The binder covers a mixed surface on an MPN domain-containing protein from Flavobacteriales: a helix carrying both charged and greasy side chains, the neighbouring strands, and a loop rich in hydrophobic residues.

Target: MFLPMNLGQDALLAMTKDAERAFPNECCGFFYGHEEGGERRILASTAVENSKEGDQRRRFLISDLDYMRAERHATKTGMALLGVYHSHPLHPAIPSEHDLAVALPFFSYIIVSVQPEGTHHVRSWQLDDQRQFSEETILHLPTKWRVKAHNI

Starting binder, 88 residues: MDKEELYAKAYKLGRELAYDVIKNKKMSYEEKKKKYKEGLKLINKVDIDNKDDFLDFIYEFYKDSLTEKEMKEIFDKYNKLIEIIKKQ

This is the structural model for those sequences.
């Protein structure tokens, strides 16, 4: 079970704007911050240009070069590379089989579900020690972007 | 192959090595995470322009974490990628 993550407002805004700008195509990028005692605080994000090959609306590609550059950026700015975000145009913020196949251990994976009217849900996931995604709670996420609990 | 592609291949090698070193060890999830991230961080600091130093650095970094048999198995697994890196 993962501790809740603190997703900073600047990073959240950048991710959702990137997802809305790219719609109906997928966007992707990296996010950075600090991790202390298993608690992740996300301070910044950077967009990555998605691959020009294939149908970008259904999946993202991040190259080894992109990962290398992200790690160097994190070092240069005094932060840690904490994970990857990408968007799901017209689909829930739930990892797909492709997302699982390419996922790296110990990274957070933020998924931004987008609709024609804008951002729908924002959810975060990590691989557990059995290589299955488990959801991370995002602290201070605006109510409009949370999956609603049952009201009883 | 240009210099950025070489750096990307070295990063991929280092990332896969960092995981292979810890994936079957009996240690906690938090210990595995710490060692994996330390490996990635150190690989990112290595100067790939001196390719002999890069491979020696990886060997020296992991030699105390692995048996010689485990080290050989890992290096055999990545032999093609290692040879590509060495020939540049």
């Amino acid at each position: 079970m993962f501790l809740p993550m603190n997703l900073g407002q600047d990073a959240l805004l950048a991710m959702t704007k990137d997802a809305e700008r790219a719609f109906p195509n997928e966007c992707c990028g990296f996010f950075y911050g600090h991790e202390e005692g298993g608690e992740r605080r996300i301070l910044a994000s950077t967009a990555v240009e998605n691959s020009k090959e294939g149908d970008q609306r259904r999946r993202f590609l991040i190259s080894d070069l992109d990962y290398m550059r992200a790690e160097r950026h994190a070092t240069k700015t005094g932060m840690a590379l904490l994970g990857v975000y990408h968007s799901h145009p017209l689909h829930p913020a739930i990892p797909s089989e492709h997302d699982l196949a390419v996922a790296l251990p110990f990274f957070s994976y933020i998924i931004v579900s987008v609709q024609p009217e804008g951002t729908h849900h924002v959810r975060s996931w990590q691989l557990d020690d059995q290589r299955q995604f488990s959801e991370e709670t995002i602290l201070h996420l605006p109510t409009k972007w949370r999956v609603k609990a049952h009201n009883i | 192959m240009d210099k950025e592609e070489l750096y990307a291949k070295a990063y991929k090698l280092g990332r896969e090595l960092a995981y292979d070193v810890i994936k079957n060890k009996k240690m906690s999830y938090e210990e595995k995470k710490k060692k994996y991230k330390e490996g990635l961080k150190l690989i990112n600091k290595v100067d790939i322009d001196n390719k002999d130093d890069f491979l020696d650095f990886i060997y020296e970094f992991y030699k105390d974490s692995l048996t010689e048999k485990e080290m050989k198995e890992i290096f055999d697994k990545y032999n093609k990628l290692i040879e590509i890196i060495k020939k540049q």

Every structure and binding effect here is computed, and none has been measured.

The binder's first helix runs along target D64, L65, M68 and E71 toward P105, while its second meets target F106 and E35. Each design is made from the parent, the best design so far, and compared with it. Mutations are always in the binder, and the residues they contact are the target's.

Problem: Binder K12 rests against target D64. Is K12H predicted to enhance affinity, reduce it, or be neutral?

Solution: Neutral, so the parent stays. Histidine also rests against D64, suggesting that this contact does not need lysine's full charge.

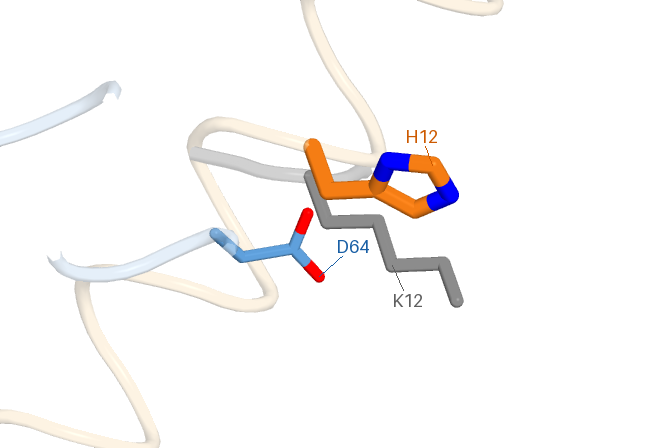
K12H beside target D64, with the old side chain gray, the new one orange and target residues blue, as in all close-ups. In every panel, a dashed line is a polar contact in that particular model; some don't hold up in repeat predictions, and the text doesn't count them.

Problem: Binder L17 has no steady target contact. Would L17A count as an affinity-maturing change?

Solution: No, predicted affinity stays flat, and the parent stands. Alanine is equally uninvolved, so the interface probably has little use for bulk here.

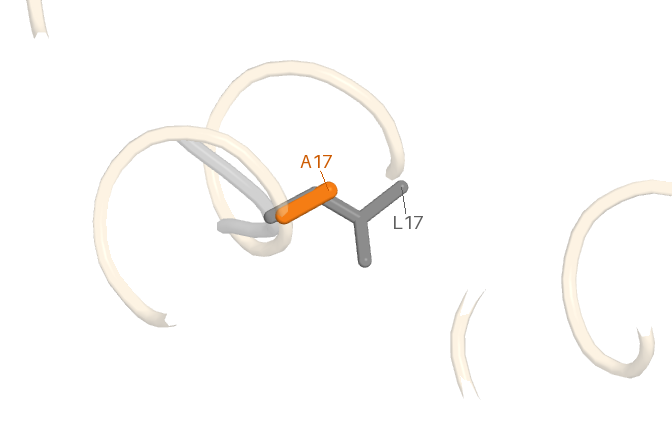
L17A, with no target residue near enough to draw.

Problem: Binder E4 touches target L65 and forms a salt bridge with R69, Y7 touches M68, K12 touches D64, and R15 pairs with D64 and touches L104. Is E4R+Y7H+K12R+R15M predicted to be the better binder?

Solution: No, predicted worse. R4 faces the like-charged R69, H7 only grazes M68, and R12 stays on D64. M15 lies against Y67 and L104 but cannot pair with D64. The lost salt bridges are plausible causes, though neither is tested alone.

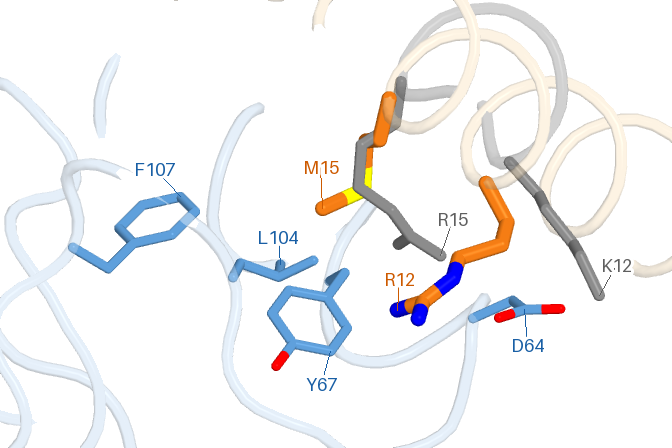
K12R and R15M with target D64, Y67, L104 and F107.

Problem: Binder A8 sits on target D64 and L65, K12 on D64 and Y19 on P105, while L40 grazes E71. Would A8Y+K12F+Y19L+L40K be worth keeping?

Solution: No, predicted binding declines. Y8 additionally reaches M68, F12 and L19 keep the old partners, and K40 pairs with E71. However, binder Y7 loses M68, and N44 loses its packing on E71 and R72. A ring at position 8 may crowd the helices, but the mutations cannot be separated.

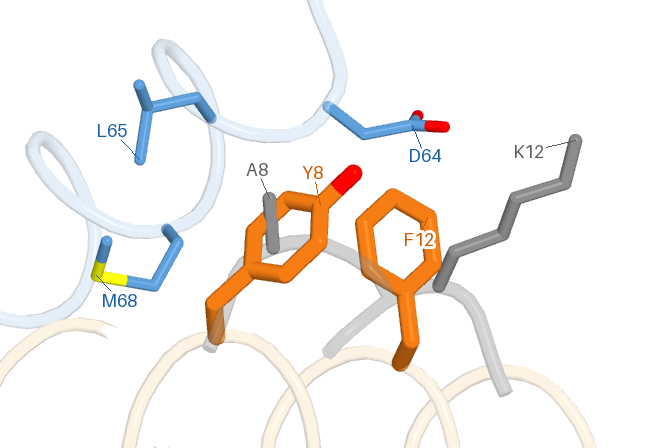
A8Y and K12F with target D64, L65 and M68.

Problem: Binder K37 pairs with target E35 and lies near the positive target R40. Should K37R be avoided?

Solution: Not necessarily; it is predicted neutral, and the parent stays. Arginine preserves both the attraction to E35 and the repulsion from R40, which likely explains the tie.

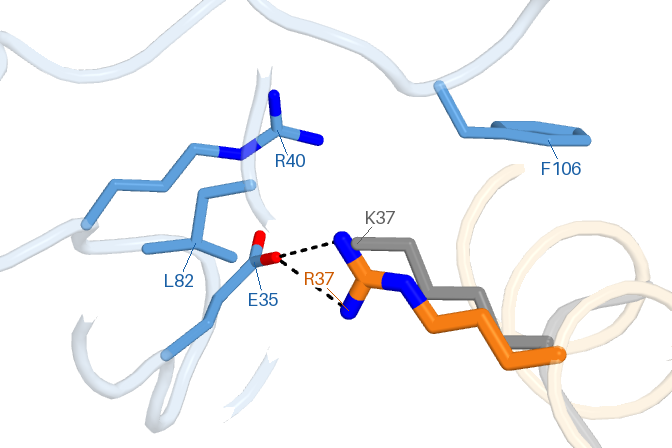
K37R with target E35, R40, L82 and F106.

Problem: Binder L40 only brushes target E71. Would swapping the parent for L40Q improve our hit?

Solution: Yes, a predicted improvement, and this becomes the parent. Q40 hydrogen-bonds to E71, and an amide plausibly suits that carboxylate better than leucine does. Elsewhere, binder Y11 gains a hydrogen bond to R72 and Y19 reaches F106, although Y11 and N44 give up some packing.

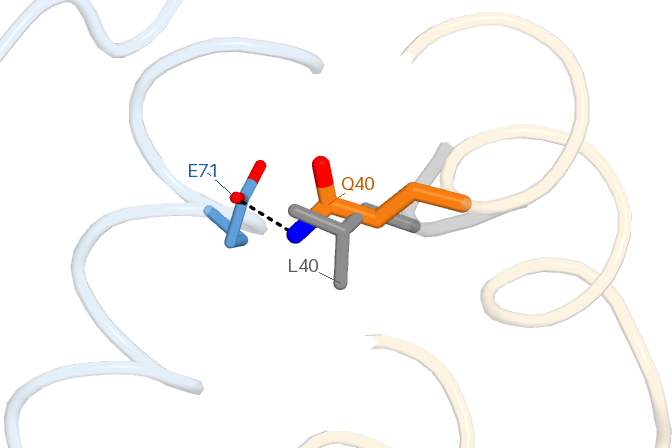
L40Q with target E71.

Problem: Binder Y7 grazes target M68 and R72, Y19 covers P105 and F106, Y36 touches F106, and K37 lies near R40. How would you classify Y7Q+Y19W+Y36M+K37Y?

Solution: Strongly affinity-reducing, by prediction. Q7 grazes only M68, W19 keeps P105 but loses F106, M36 stays on F106, and Y37 hydrogen-bonds to E35. Poorer aromatic cover of F106 may contribute, but these modest shifts do not explain so large a drop.

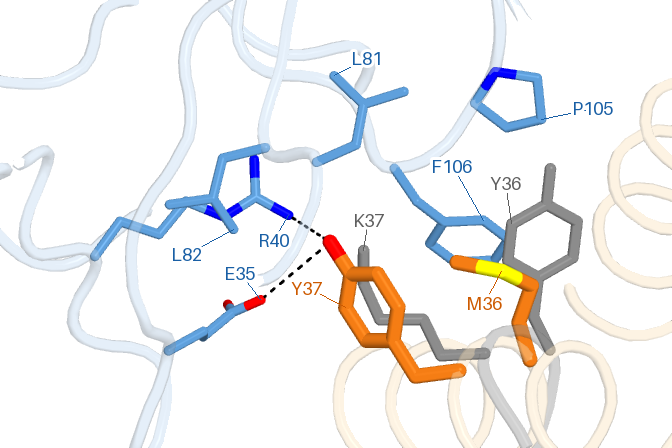
K37Y and Y36M with target E35, R40, L81, L82, P105 and F106.

Problem: Binder L17 has no steady contact, I22 and Y36 touch target F106, and K37 lies near R40. Would L17A+I22S+Y36F+K37F mature affinity?

Solution: Yes, predicted affinity rises, and the new parent carries all four mutations. A17 remains uninvolved, S22 touches P105 and F106, F36 meets F106 and F107, and F37 lies against R40, L82 and F106. Binder Q40 now hydrogen-bonds to the L81 backbone, and R15 also pairs with E71. Covering a greasy patch while removing a charge repulsion probably helps, though the credit belongs to the set.

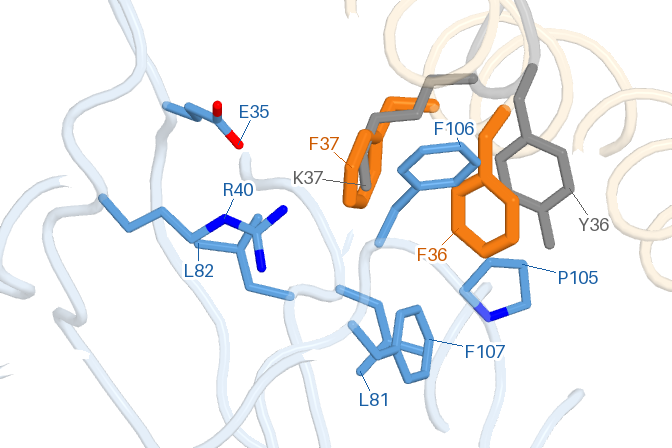
K37F and Y36F with target E35, R40, L81, L82, P105, F106 and F107.

Problem: Binder K33 touches target F106 and pairs with E35, close to R40. Is K33W predicted to bind better?

Solution: No, predicted far worse. The variant has no reliable modelled placement, so its contacts are unknown. Lysine offers a slim hydrocarbon stem to F106 and a positive tip to E35, a combination that bulky, uncharged tryptophan presumably cannot reproduce.

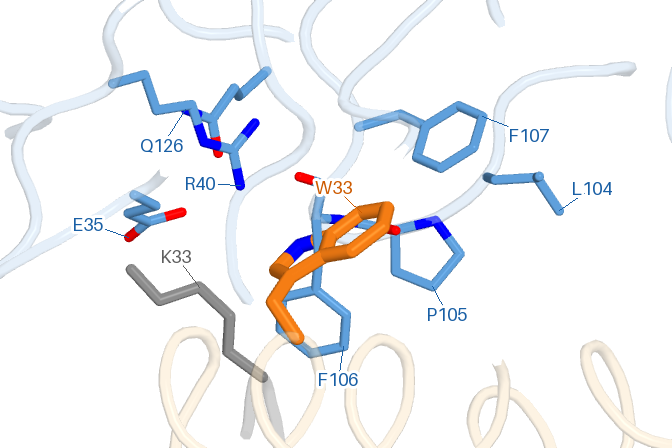
K33W laid onto the parent's pose, with target E35, R40, L104, P105, F106, F107 and Q126.

Problem: Binder F37 lies against target R40, L82 and F106. If F37A were adopted, would it be worth keeping?

Solution: No, binding is expected to decline. Alanine makes no steady contact, and binder Q40 loses its hold on L81. This single mutation suggests that the ring both fills the hydrophobic patch and helps seat the second helix.

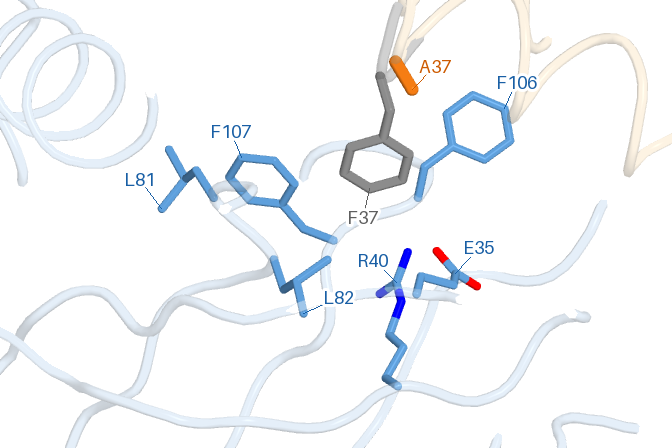
F37A with target E35, R40, L81, L82, F106 and F107.

Problem: Binder Y7 grazes target M68 and R72, and A8 sits on D64, L65 and M68. K32 and K33 both touch F106, pairing with D129 and E35 respectively. Should Y7D+A8I+K32V+K33L be avoided?

Solution: Yes, predicted binding drops sharply. The binder shifts: D7 pairs with R72, I8 leaves D64, V32 loses steady contact, and L33 lands on E71. Removing both lysines may release the second helix from F106, although bulk at position 8 could also matter.

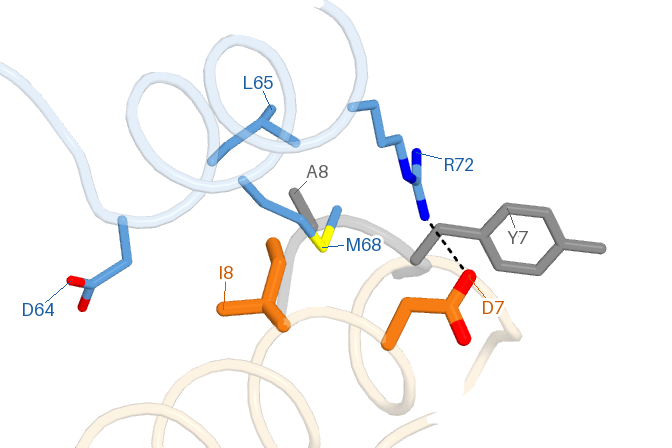
A8I and Y7D with target D64, L65, M68 and R72.

Problem: Binder A8 sits on target D64, L65 and M68, Y11 touches M68, R15 touches Y67 and pairs with D64 and E71, and F36 meets F106 and F107. Would A8E+Y11W+R15Y+F36R improve on the parent?

Solution: No, a large predicted setback. W11 and Y15 spread over Y67 and E71, but the salt bridges from position 15 vanish. E8 brings acid to the greasy L65 and M68, and R36 puts charge beside F106 and F107. Any of these mismatches could outweigh the added packing.

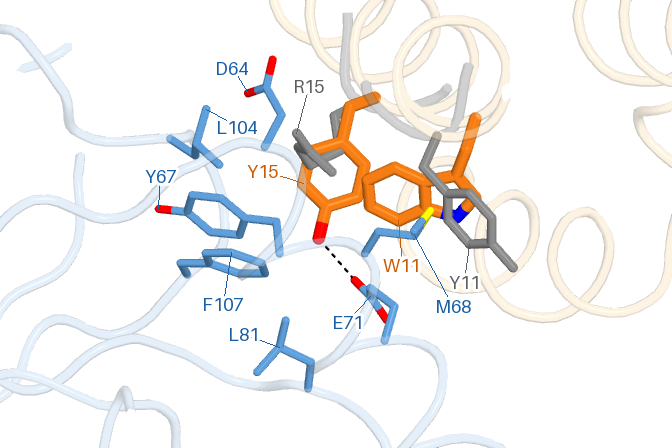
R15Y and Y11W with target D64, Y67, M68, E71, L81, L104 and F107.

Problem: Binder Y11 touches target M68 and Y19 touches P105, while I48 and I85 have no steady contact. Is Y11S+Y19T+I48P+I85L affinity-enhancing, affinity-reducing or neutral?

Solution: Neutral in the prediction, so the parent is retained. S11 keeps M68 and hydrogen-bonds to E71, T19 keeps P105, and P48 and L85 stay out of the interface. Neither tyrosine ring seems essential, though gains and losses could be cancelling.

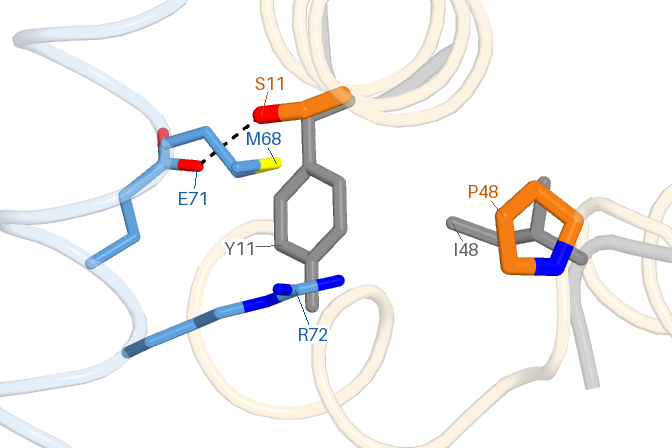
Y11S and I48P with target M68, E71 and R72.

Problem: Binder A8 nestles against target D64, L65 and M68. Would A8N be an affinity-maturing change?

Solution: No, predicted affinity erodes severely. Asparagine keeps D64 and L65 and hydrogen-bonds to the L65 backbone, but loses M68. The site probably has room for little beyond a methyl group, which also fits the losing designs containing tyrosine, isoleucine or glutamate here.

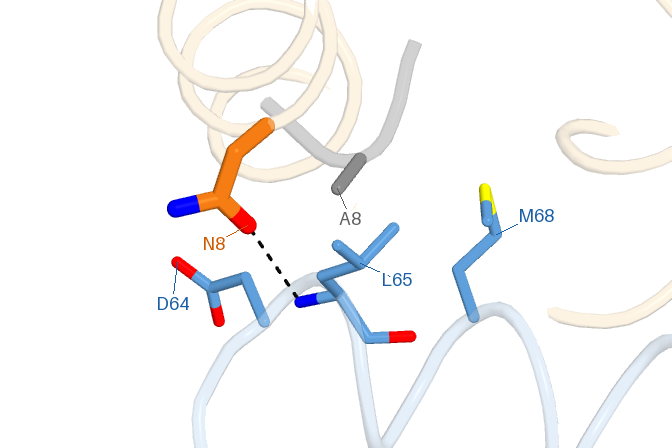
A8N with target D64, L65 and M68.

Problem: Binder Y11 touches target M68, K12 touches D64, K32 touches F106 and pairs with D129, and Q40 hydrogen-bonds to the L81 backbone. Is Y11K+K12F+K32L+Q40K predicted to be the stronger binder?

Solution: No, predicted much weaker, with no trustworthy arrangement of the complex. The parent's polar links from K32 and Q40 may be missed, but there are no new contacts to confirm a cause.

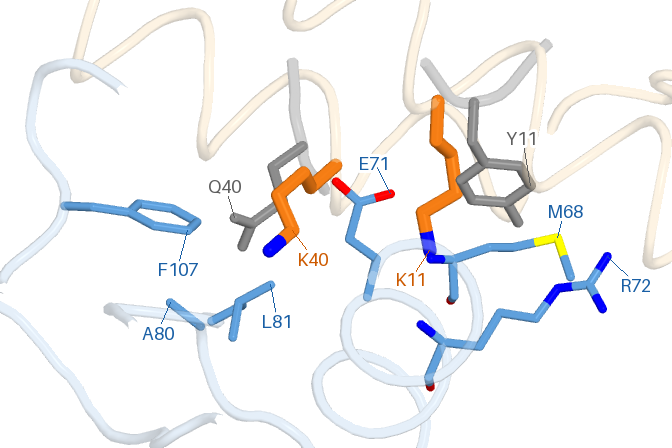
Q40K and Y11K laid onto the parent's pose, with target M68, E71, R72, A80, L81 and F107.

Problem: Binder K33 pairs with target E35, and it touches F106 alongside F36 and F37. F37 also meets R40 and L82, and binder Q40 holds L81. Would K33R+F36W+F37M+Q40L be worth adopting?

Solution: No, modelled binding declines. R33 keeps the salt bridge and W36 extends to L104 and P105, but M37 only skims its neighbours and L40 loses the hydrogen bond to L81. The loosening at 37 and 40 is the likelier cause, consistent with F37A and L40Q.

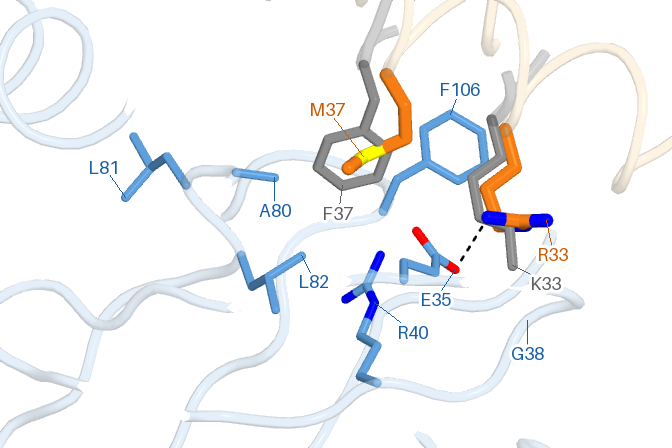
F37M and K33R with target E35, G38, R40, A80, L81, L82 and F106.

Problem: Binder A18 has no steady target contact. Should A18G be avoided?

Solution: No, it boosts predicted binding and is carried forward. Glycine makes no steady contact either, but binder Y7 now packs against M68 and R15 against E71. Removing the methyl may let the first helix settle differently; the contacts give no direct explanation.

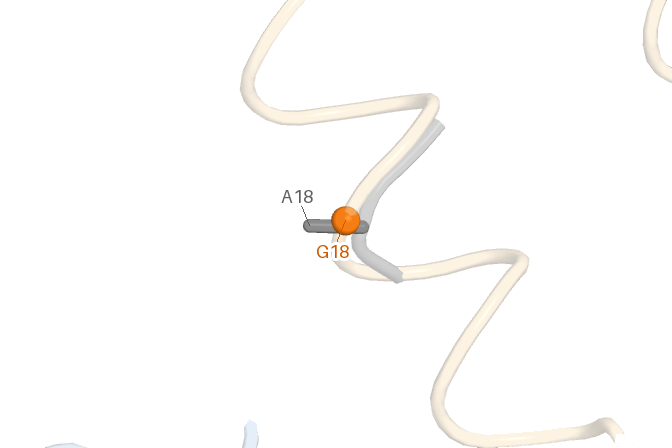
A18G, with no target residue near enough to draw.

This last design is the best overall. It carries L17A+A18G+I22S+Y36F+K37F+L40Q and is predicted to bind far better than the start, with a confidently modelled interface.

Final binder: MDKEELYAKAYKLGREAGYDVSKNKKMSYEEKKKKFFEGQKLINKVDIDNKDDFLDFIYEFYKDSLTEKEMKEIFDKYNKLIEIIKKQ

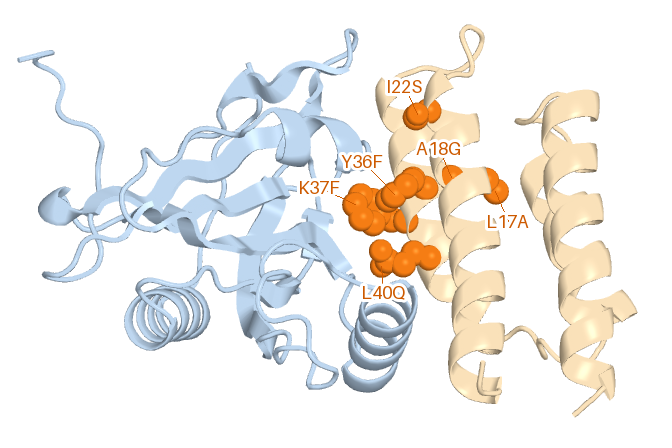
The final complex, target pale blue and binder pale orange, with side chains that differ from the start as orange spheres.

Along the target's helix, the predictions favor a small alanine at binder position 8, tucked against L65 and M68. The best design flanks it with complementary charges, E4 for target R69 and R15 for target D64 and E71, though these are tested only within groups of mutations. Binder positions 11, 12, 17 and 19 appear more tolerant, and glycine at 18 seems to help indirectly.

Around target L82, F106 and F107, the predictions favor phenylalanines at binder positions 36 and 37, with the firmer evidence for 37. They also favor a slender positive side chain at 33 to reach target E35, and glutamine at 40 to hydrogen-bond to the target's L81 backbone. They disfavor enlarging position 8, putting tryptophan at 33, shrinking 37, and combinations that strip away salt bridges, even when new contacts appear in exchange.